# Designing a minibinder against YhcF

The target is YhcF, a bacterial DNA-binding transcriptional regulator of the GntR family.

Target sequence: MEMHEGLFDGRGAFDATKPIYIQLAEDIMARAVRGELSPGDKIPSARELAAQRMVNPNTVIRAYQELERDGFIVTRRGLGSFVSDDPARIRQACERLVASALDRALSELRELGLSDDRIAEAFAARLEAAEPGRGVRG

Starting binder, 74 residues: GRERRALIRILLKLLKALNDIIFFYNNYIRARRRRRRRRGEGERFEKAEEAAEEFMRRLKRLAKLLRRLIRELA

The binder's first helix lies along a largely nonpolar target surface that runs from Leu112 past Val98 and Cys94 to Val33. It ends beside the target's Pro39 and Ser84–Asp86 loops, while the second helix adds contacts near target Arg91 and Arg126. All structures and outcomes here come from computation, and no affinity has been measured.

## 1. Ala6Asp

Binder Ala6, early in the first helix, rests against target Leu112. With Ala6Asp on the binder, predicted binding is far down versus the running best, which remains the starting design.

The variant has no reliably modelled pose. A carboxylate may be poorly suited to a spot beside a leucine and near the target's acidic Glu108.

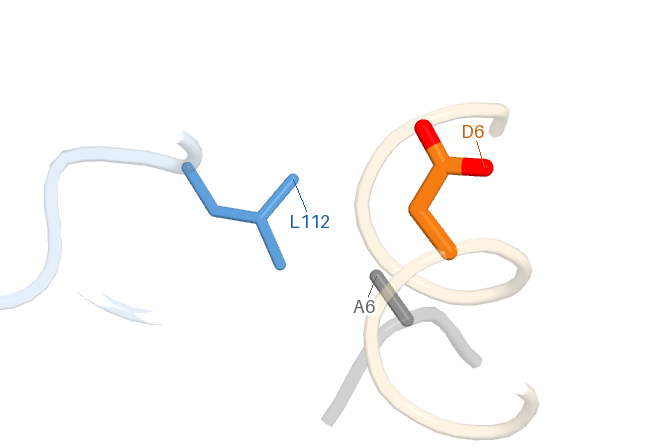
Ala6Asp beside target Leu112, with the old side chain in gray, the new one in orange and the target in blue. The close-ups each come from a single predicted structure, whose polar contacts are dashed; the text counts only contacts that most of the models share.

## 2. Tyr28Trp

Binder Tyr28, in the first helix, touches target Pro39, Pro87 and Ile90 and hydrogen-bonds to the backbone of Ser84 and Asp86. For the Tyr28Trp variant, predicted binding improves, and it becomes the running best.

Tryptophan keeps the nonpolar contacts and the Ser84 bond, gives up the Asp86 bond, and lies against target Asp85 and Asp86. Binder Ala48 also reaches target Pro87. The larger ring probably covers this proline-flanked loop more fully while still supplying a hydrogen-bond donor.

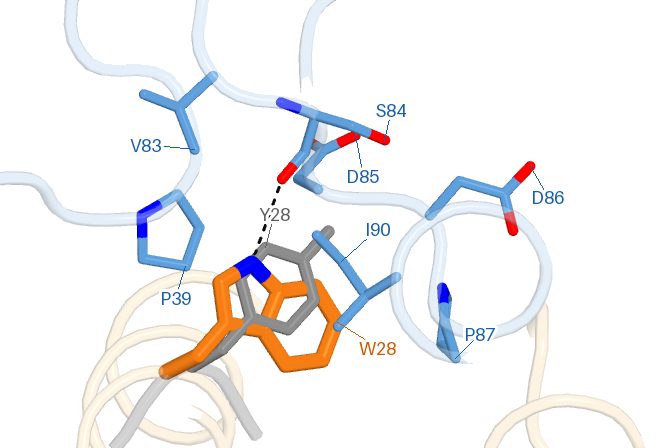
Tyr28Trp among target Pro39, Ser84, Asp85, Asp86, Pro87 and Ile90.

## 3. Ala6Arg

This replacement returns to binder Ala6, the neighbor of target Leu112. Computed for Ala6Arg: essentially unaltered binding, so alanine stays.

Arginine keeps the Leu112 contact, perhaps through its aliphatic stem. Since a long cation fits, the trouble with aspartate probably lies in its negative charge, held close to the backbone, rather than its size.

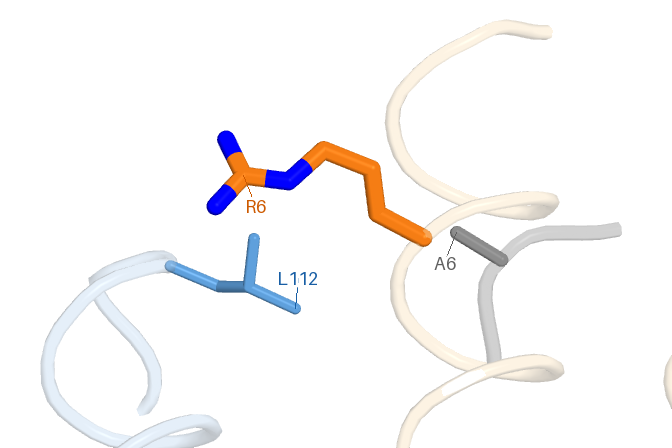
Ala6Arg beside target Leu112.

## 4. Phe24Tyr + Phe45Asn + Ala52Gln

Binder Phe24 sits among target Ala32, Val33, Phe72, Ile90 and Cys94. In the binder's loop, Phe45 has no lasting target contact, while Ala52 in the second helix touches target Arg91. With these replacements, predicted binding is down versus the running best, and none is kept.

Tyr24 trades target Ile90 for Met29, Gln52 shifts to target Pro87, and Asn45 stays clear. Binder Ala48 and Leu59 lose contacts as Leu7 and Arg68 gain them. A hydroxyl in a nonpolar pocket could be costly, but the three effects cannot be separated.

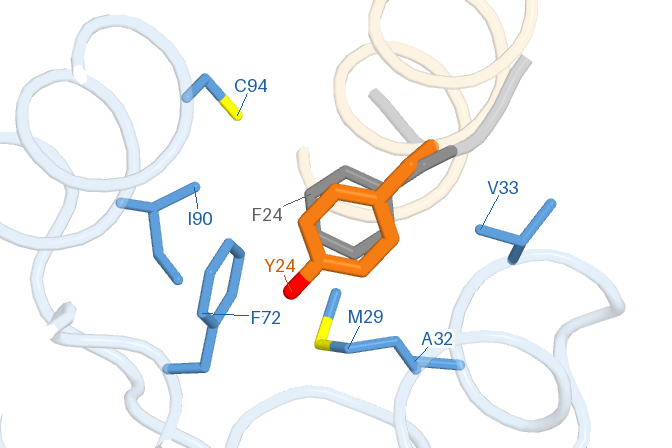
Phe24Tyr among target Met29, Ala32, Val33, Phe72, Ile90 and Cys94.

## 5. Asn27Leu

Binder Asn27, in the first helix, only grazes target Val33 and Gly35. For the Asn27Leu variant, modelled binding deteriorates, so asparagine stays.

Leucine meets target Met29, Ala30 and Val33, so added nonpolar contact is no guarantee of a gain. The target backbone here may prefer a polar neighbor, though the contacts alone do not explain the loss.

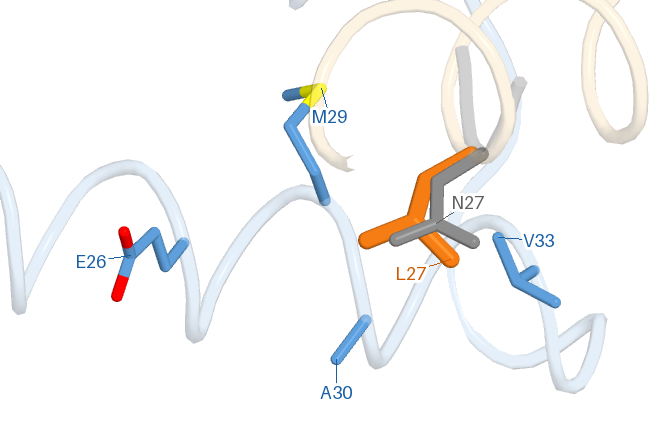
Asn27Leu near target Glu26, Met29, Ala30 and Val33, with the old binder laid onto the new pose.

## 6. Leu7His

Binder Leu7 lightly brushes target Leu109, Leu112 and Leu114. Computed for Leu7His: much weaker binding, and the running best stands.

Histidine contacts target Leu109, while binder Leu14, Leu65 and Leu73 newly reach target Phe123, Arg126 and Ile119, respectively. A polar ring probably suits this leucine cluster poorly, and the scattered new contacts may reflect a shifted fit.

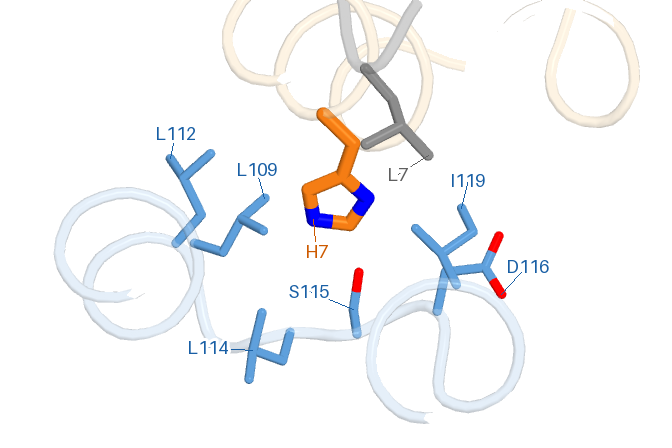
Leu7His near target Leu109, Leu112, Leu114 and Ile119.

## 7. Ile21Met + Phe24Val + Phe55Lys

Binder Ile21 touches target Cys94, Leu97 and Val98, and binder Phe24 occupies the adjoining pocket. From the second helix, Phe55 covers target Arg91, Cys94 and Glu95. With all three replaced, predicted binding is far down, and the variant is dropped.

No dependable pose emerges. All three original residues converge on target Cys94, so shrinking one, charging another and making the third more flexible plausibly dismantles the nonpolar center. No single replacement can be blamed.

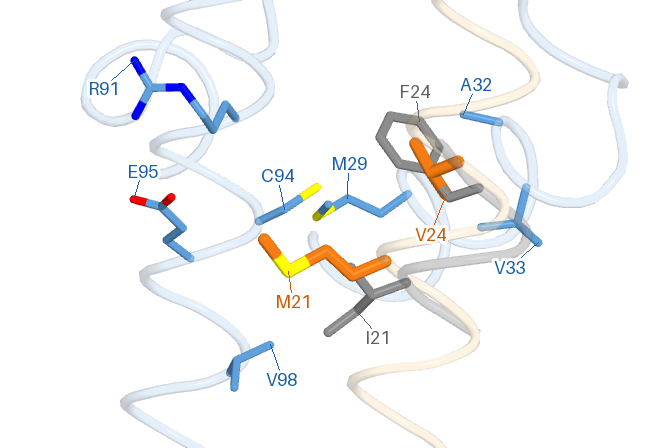
Phe24Val and Ile21Met near target Ala32, Val33, Arg91, Cys94 and Val98.

## 8. Phe23Trp

Binder Phe23, in the first helix, leans on target Val33. For the Phe23Trp variant, binding is predicted to persist about unchanged, and phenylalanine stays.

Tryptophan touches the same valine, and binder Ala48 loses target Pro87. The extra ring area finds no new partner, which suggests a position on the rim.

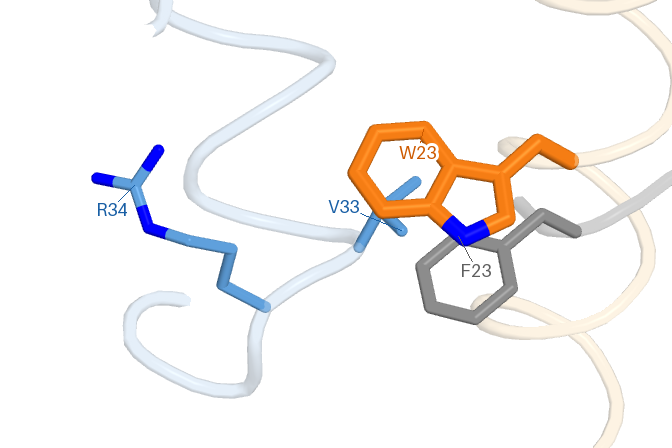
Phe23Trp beside target Val33 and Arg34.

## 9. Phe24Leu

Here only binder Phe24 changes, in its pocket of target Ala32, Val33, Phe72, Ile90 and Cys94. Computed for Phe24Leu: about the same binding, so the running best stands.

Leucine retains only target Ala32 and Val33, and the contacts do not explain why this costs so little. An aromatic ring appears dispensable, and a sizeable nonpolar side chain may be enough.

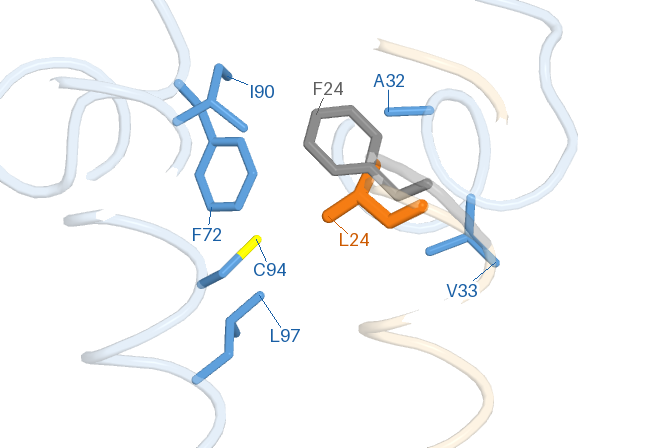
Phe24Leu near target Ala32, Val33, Phe72, Ile90 and Cys94.

## 10. Trp28Tyr + Ala51Glu + Phe55Tyr

Binder Trp28 covers the target loop around Asp85. In the second helix, Ala51 touches target Arg91, and Phe55 touches Arg91, Cys94 and Glu95. With these replacements, predicted binding is down versus the running best, and none is kept.

Tyr28 keeps the bond to target Ser84 but loses Asp85, Asp86 and Pro87. Glu51 only skims target Arg91, forming no salt bridge, and Tyr55 loses target Cys94. Variant 2 suggests that giving up tryptophan contributes, although the other replacements may too.

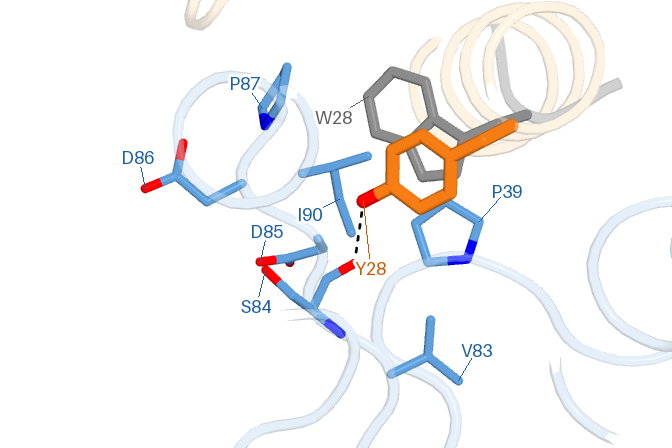
Trp28Tyr among target Pro39, Ser84, Asp85, Asp86, Pro87 and Ile90.

## 11. Ile21Tyr + Arg61Phe + Leu65Tyr

Binder Ile21 lies against target Cys94, Leu97 and Val98. In the second helix, Arg61 grazes target Glu131 and Leu65 has no persistent partner. For this variant, modelled binding deteriorates, so the running best stands.

Tyr21 loses target Cys94, and binder Ala48 loses target Pro87. Phe61 reaches target Ala130 and Pro132, while Tyr65 hydrogen-bonds to target Arg126. These peripheral gains may fail to repay a poorer central fit, but no replacement is tested alone.

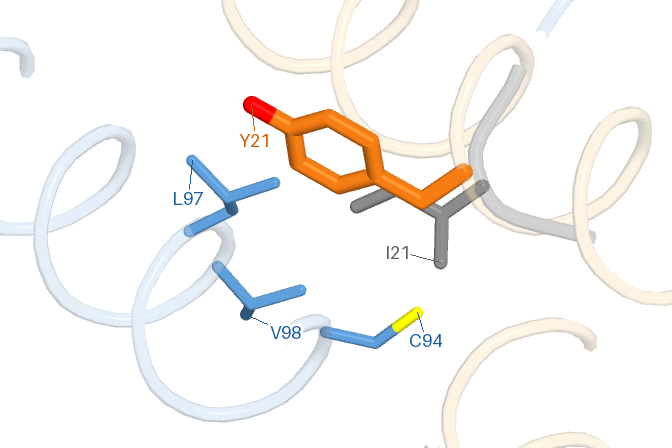
Ile21Tyr beside target Cys94, Leu97 and Val98.

## 12. Ala6Ser + Lys13Arg + Asp20Trp

Along the binder's first helix, Ala6 touches target Leu112, Lys13 forms a salt bridge with target Glu108, and Asp20 touches target Val33. Computed for this combination: roughly unaltered binding, and it is not carried forward.

Ser6 and Arg13 preserve the old interactions. Trp20 adds target Met3, His4 and Ala30, and binder Phe55 gains target Val98. The target's N-terminus may be too mobile for contact there to help much.

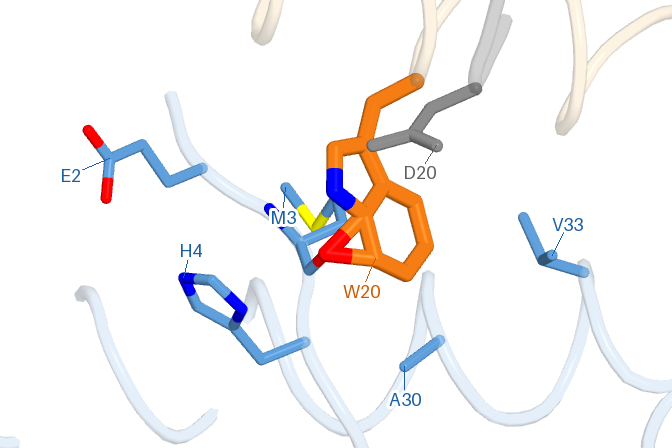
Asp20Trp near target Met3, His4, Ala30 and Val33.

## 13. Leu7Ile + Ala17Asp + Phe23Arg

Binder Leu7 brushes the target's leucine cluster, Ala17 skims target Ala101, and Phe23 leans on target Val33. With these three first-helix replacements, predicted binding is up, and the variant becomes the running best.

Ile7 settles against target Leu109. Asp17 contacts target Ala101 and forms a salt bridge with Arg104, while Arg23 keeps target Val33. Binder Phe55 also gains target Val98. The new charge pair and closer nonpolar packing are both plausible causes, but the credit belongs to the set.

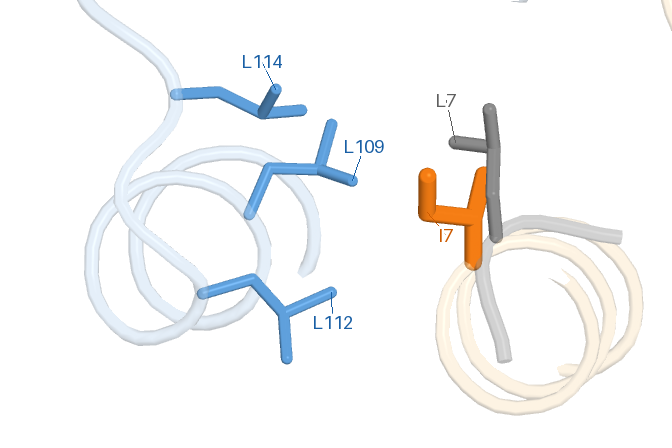
Leu7Ile beside target Leu109, Leu112 and Leu114.

## 14. Arg32Trp + Arg35Gln + Leu69Val

Binder Arg32 touches target Pro39 and Pro87 and hydrogen-bonds to the Asp85 backbone. Binder Arg35 forms a salt bridge with that aspartate, and Leu69, in the second helix, touches target Arg126. For this variant, binding is expected to remain about unchanged, and the running best stands.

Trp32 keeps the backbone bond and target Pro87 but loses Pro39. Gln35 exchanges the salt bridge for a bond to the target's Pro39 backbone, and Val69 adds target Phe123. Binder Tyr25 gains contacts as Ala48, Glu49 and Phe55 lose some, so the changes may roughly cancel.

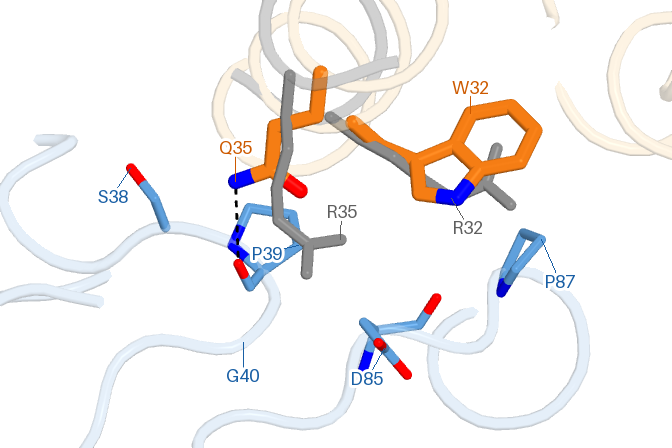
Arg32Trp and Arg35Gln near target Pro39, Asp85 and Pro87.

## 15. Leu69Val

Binder Leu69, against target Arg126, now changes alone. Computed for Leu69Val: essentially unaltered binding, so leucine stays.

Valine maintains the Arg126 contact, suggesting that either aliphatic side chain serves at this edge.

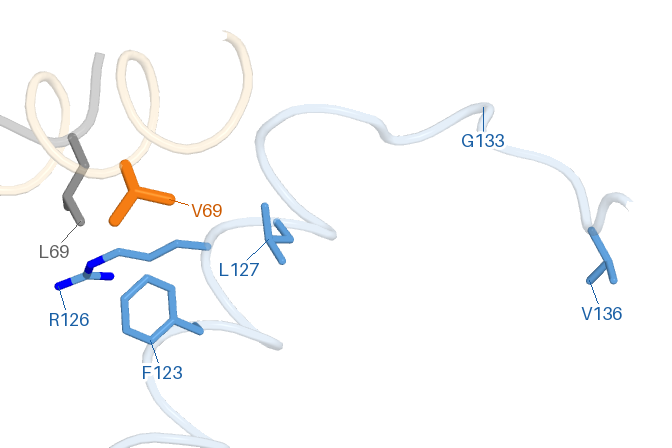
Leu69Val near target Phe123, Arg126 and Leu127.

## 16. Glu46Met

Glu46, in the binder's loop, makes only glancing contact with target Pro87. With Glu46Met on the binder, predicted binding is flat, and glutamate stays.

Methionine finds no stable partner, although binder Arg35 gains a bond to the target's Pro39 backbone. Position 46 probably contributes little to the interface.

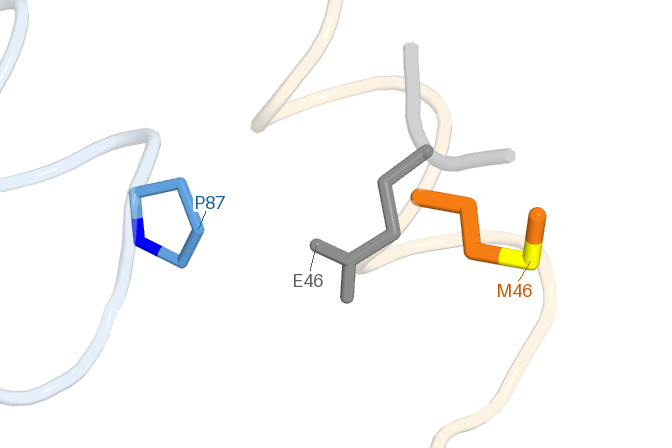
Glu46Met near target Pro87.

## What this target wants from a binder

The best design is variant 13, which carries Leu7Ile + Ala17Asp + Phe23Arg + Tyr28Trp. It has a confidently modelled interface and is predicted to bind far better than the starting design.

Final sequence: GRERRAIIRILLKLLKDLNDIIRFYNNWIRARRRRRRRRGEGERFEKAEEAAEEFMRRLKRLAKLLRRLIRELA

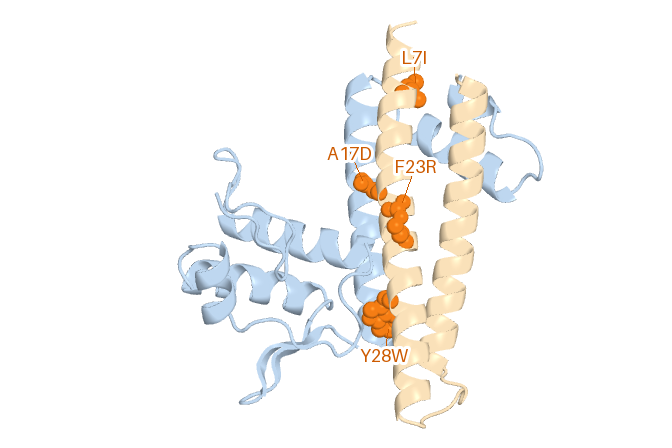
The final complex, with the target in pale blue, the binder in pale orange and side chains that differ from the start as orange spheres.

The predictions favor a nonpolar stripe on the binder. Ile7, Ile10, Leu14 and Leu18 follow the target helix from Leu112 to Val98, while Ile21, Phe24 and Phe55 surround target Cys94. Leucine also serves at binder position 24. The clearest single gain is tryptophan at binder position 28, which covers the target's Ser84–Pro87 stretch and hydrogen-bonds to its backbone.

Complementary charges flank this stripe in the favored design. Binder Lys13 pairs with target Glu108, binder Asp17 with target Arg104, and binder Arg35 with target Asp85, though none of these pairs is tested alone. Binder positions 23, 46 and 69 tolerate the replacements tried.

The predictions disfavor aspartate at binder position 6, histidine at 7 and leucine at 27. Combinations that put tyrosine at 21, 24 or 55, or rebuild that center all at once, also fare worse. Extra contacts at the rim bring no dependable predicted gain.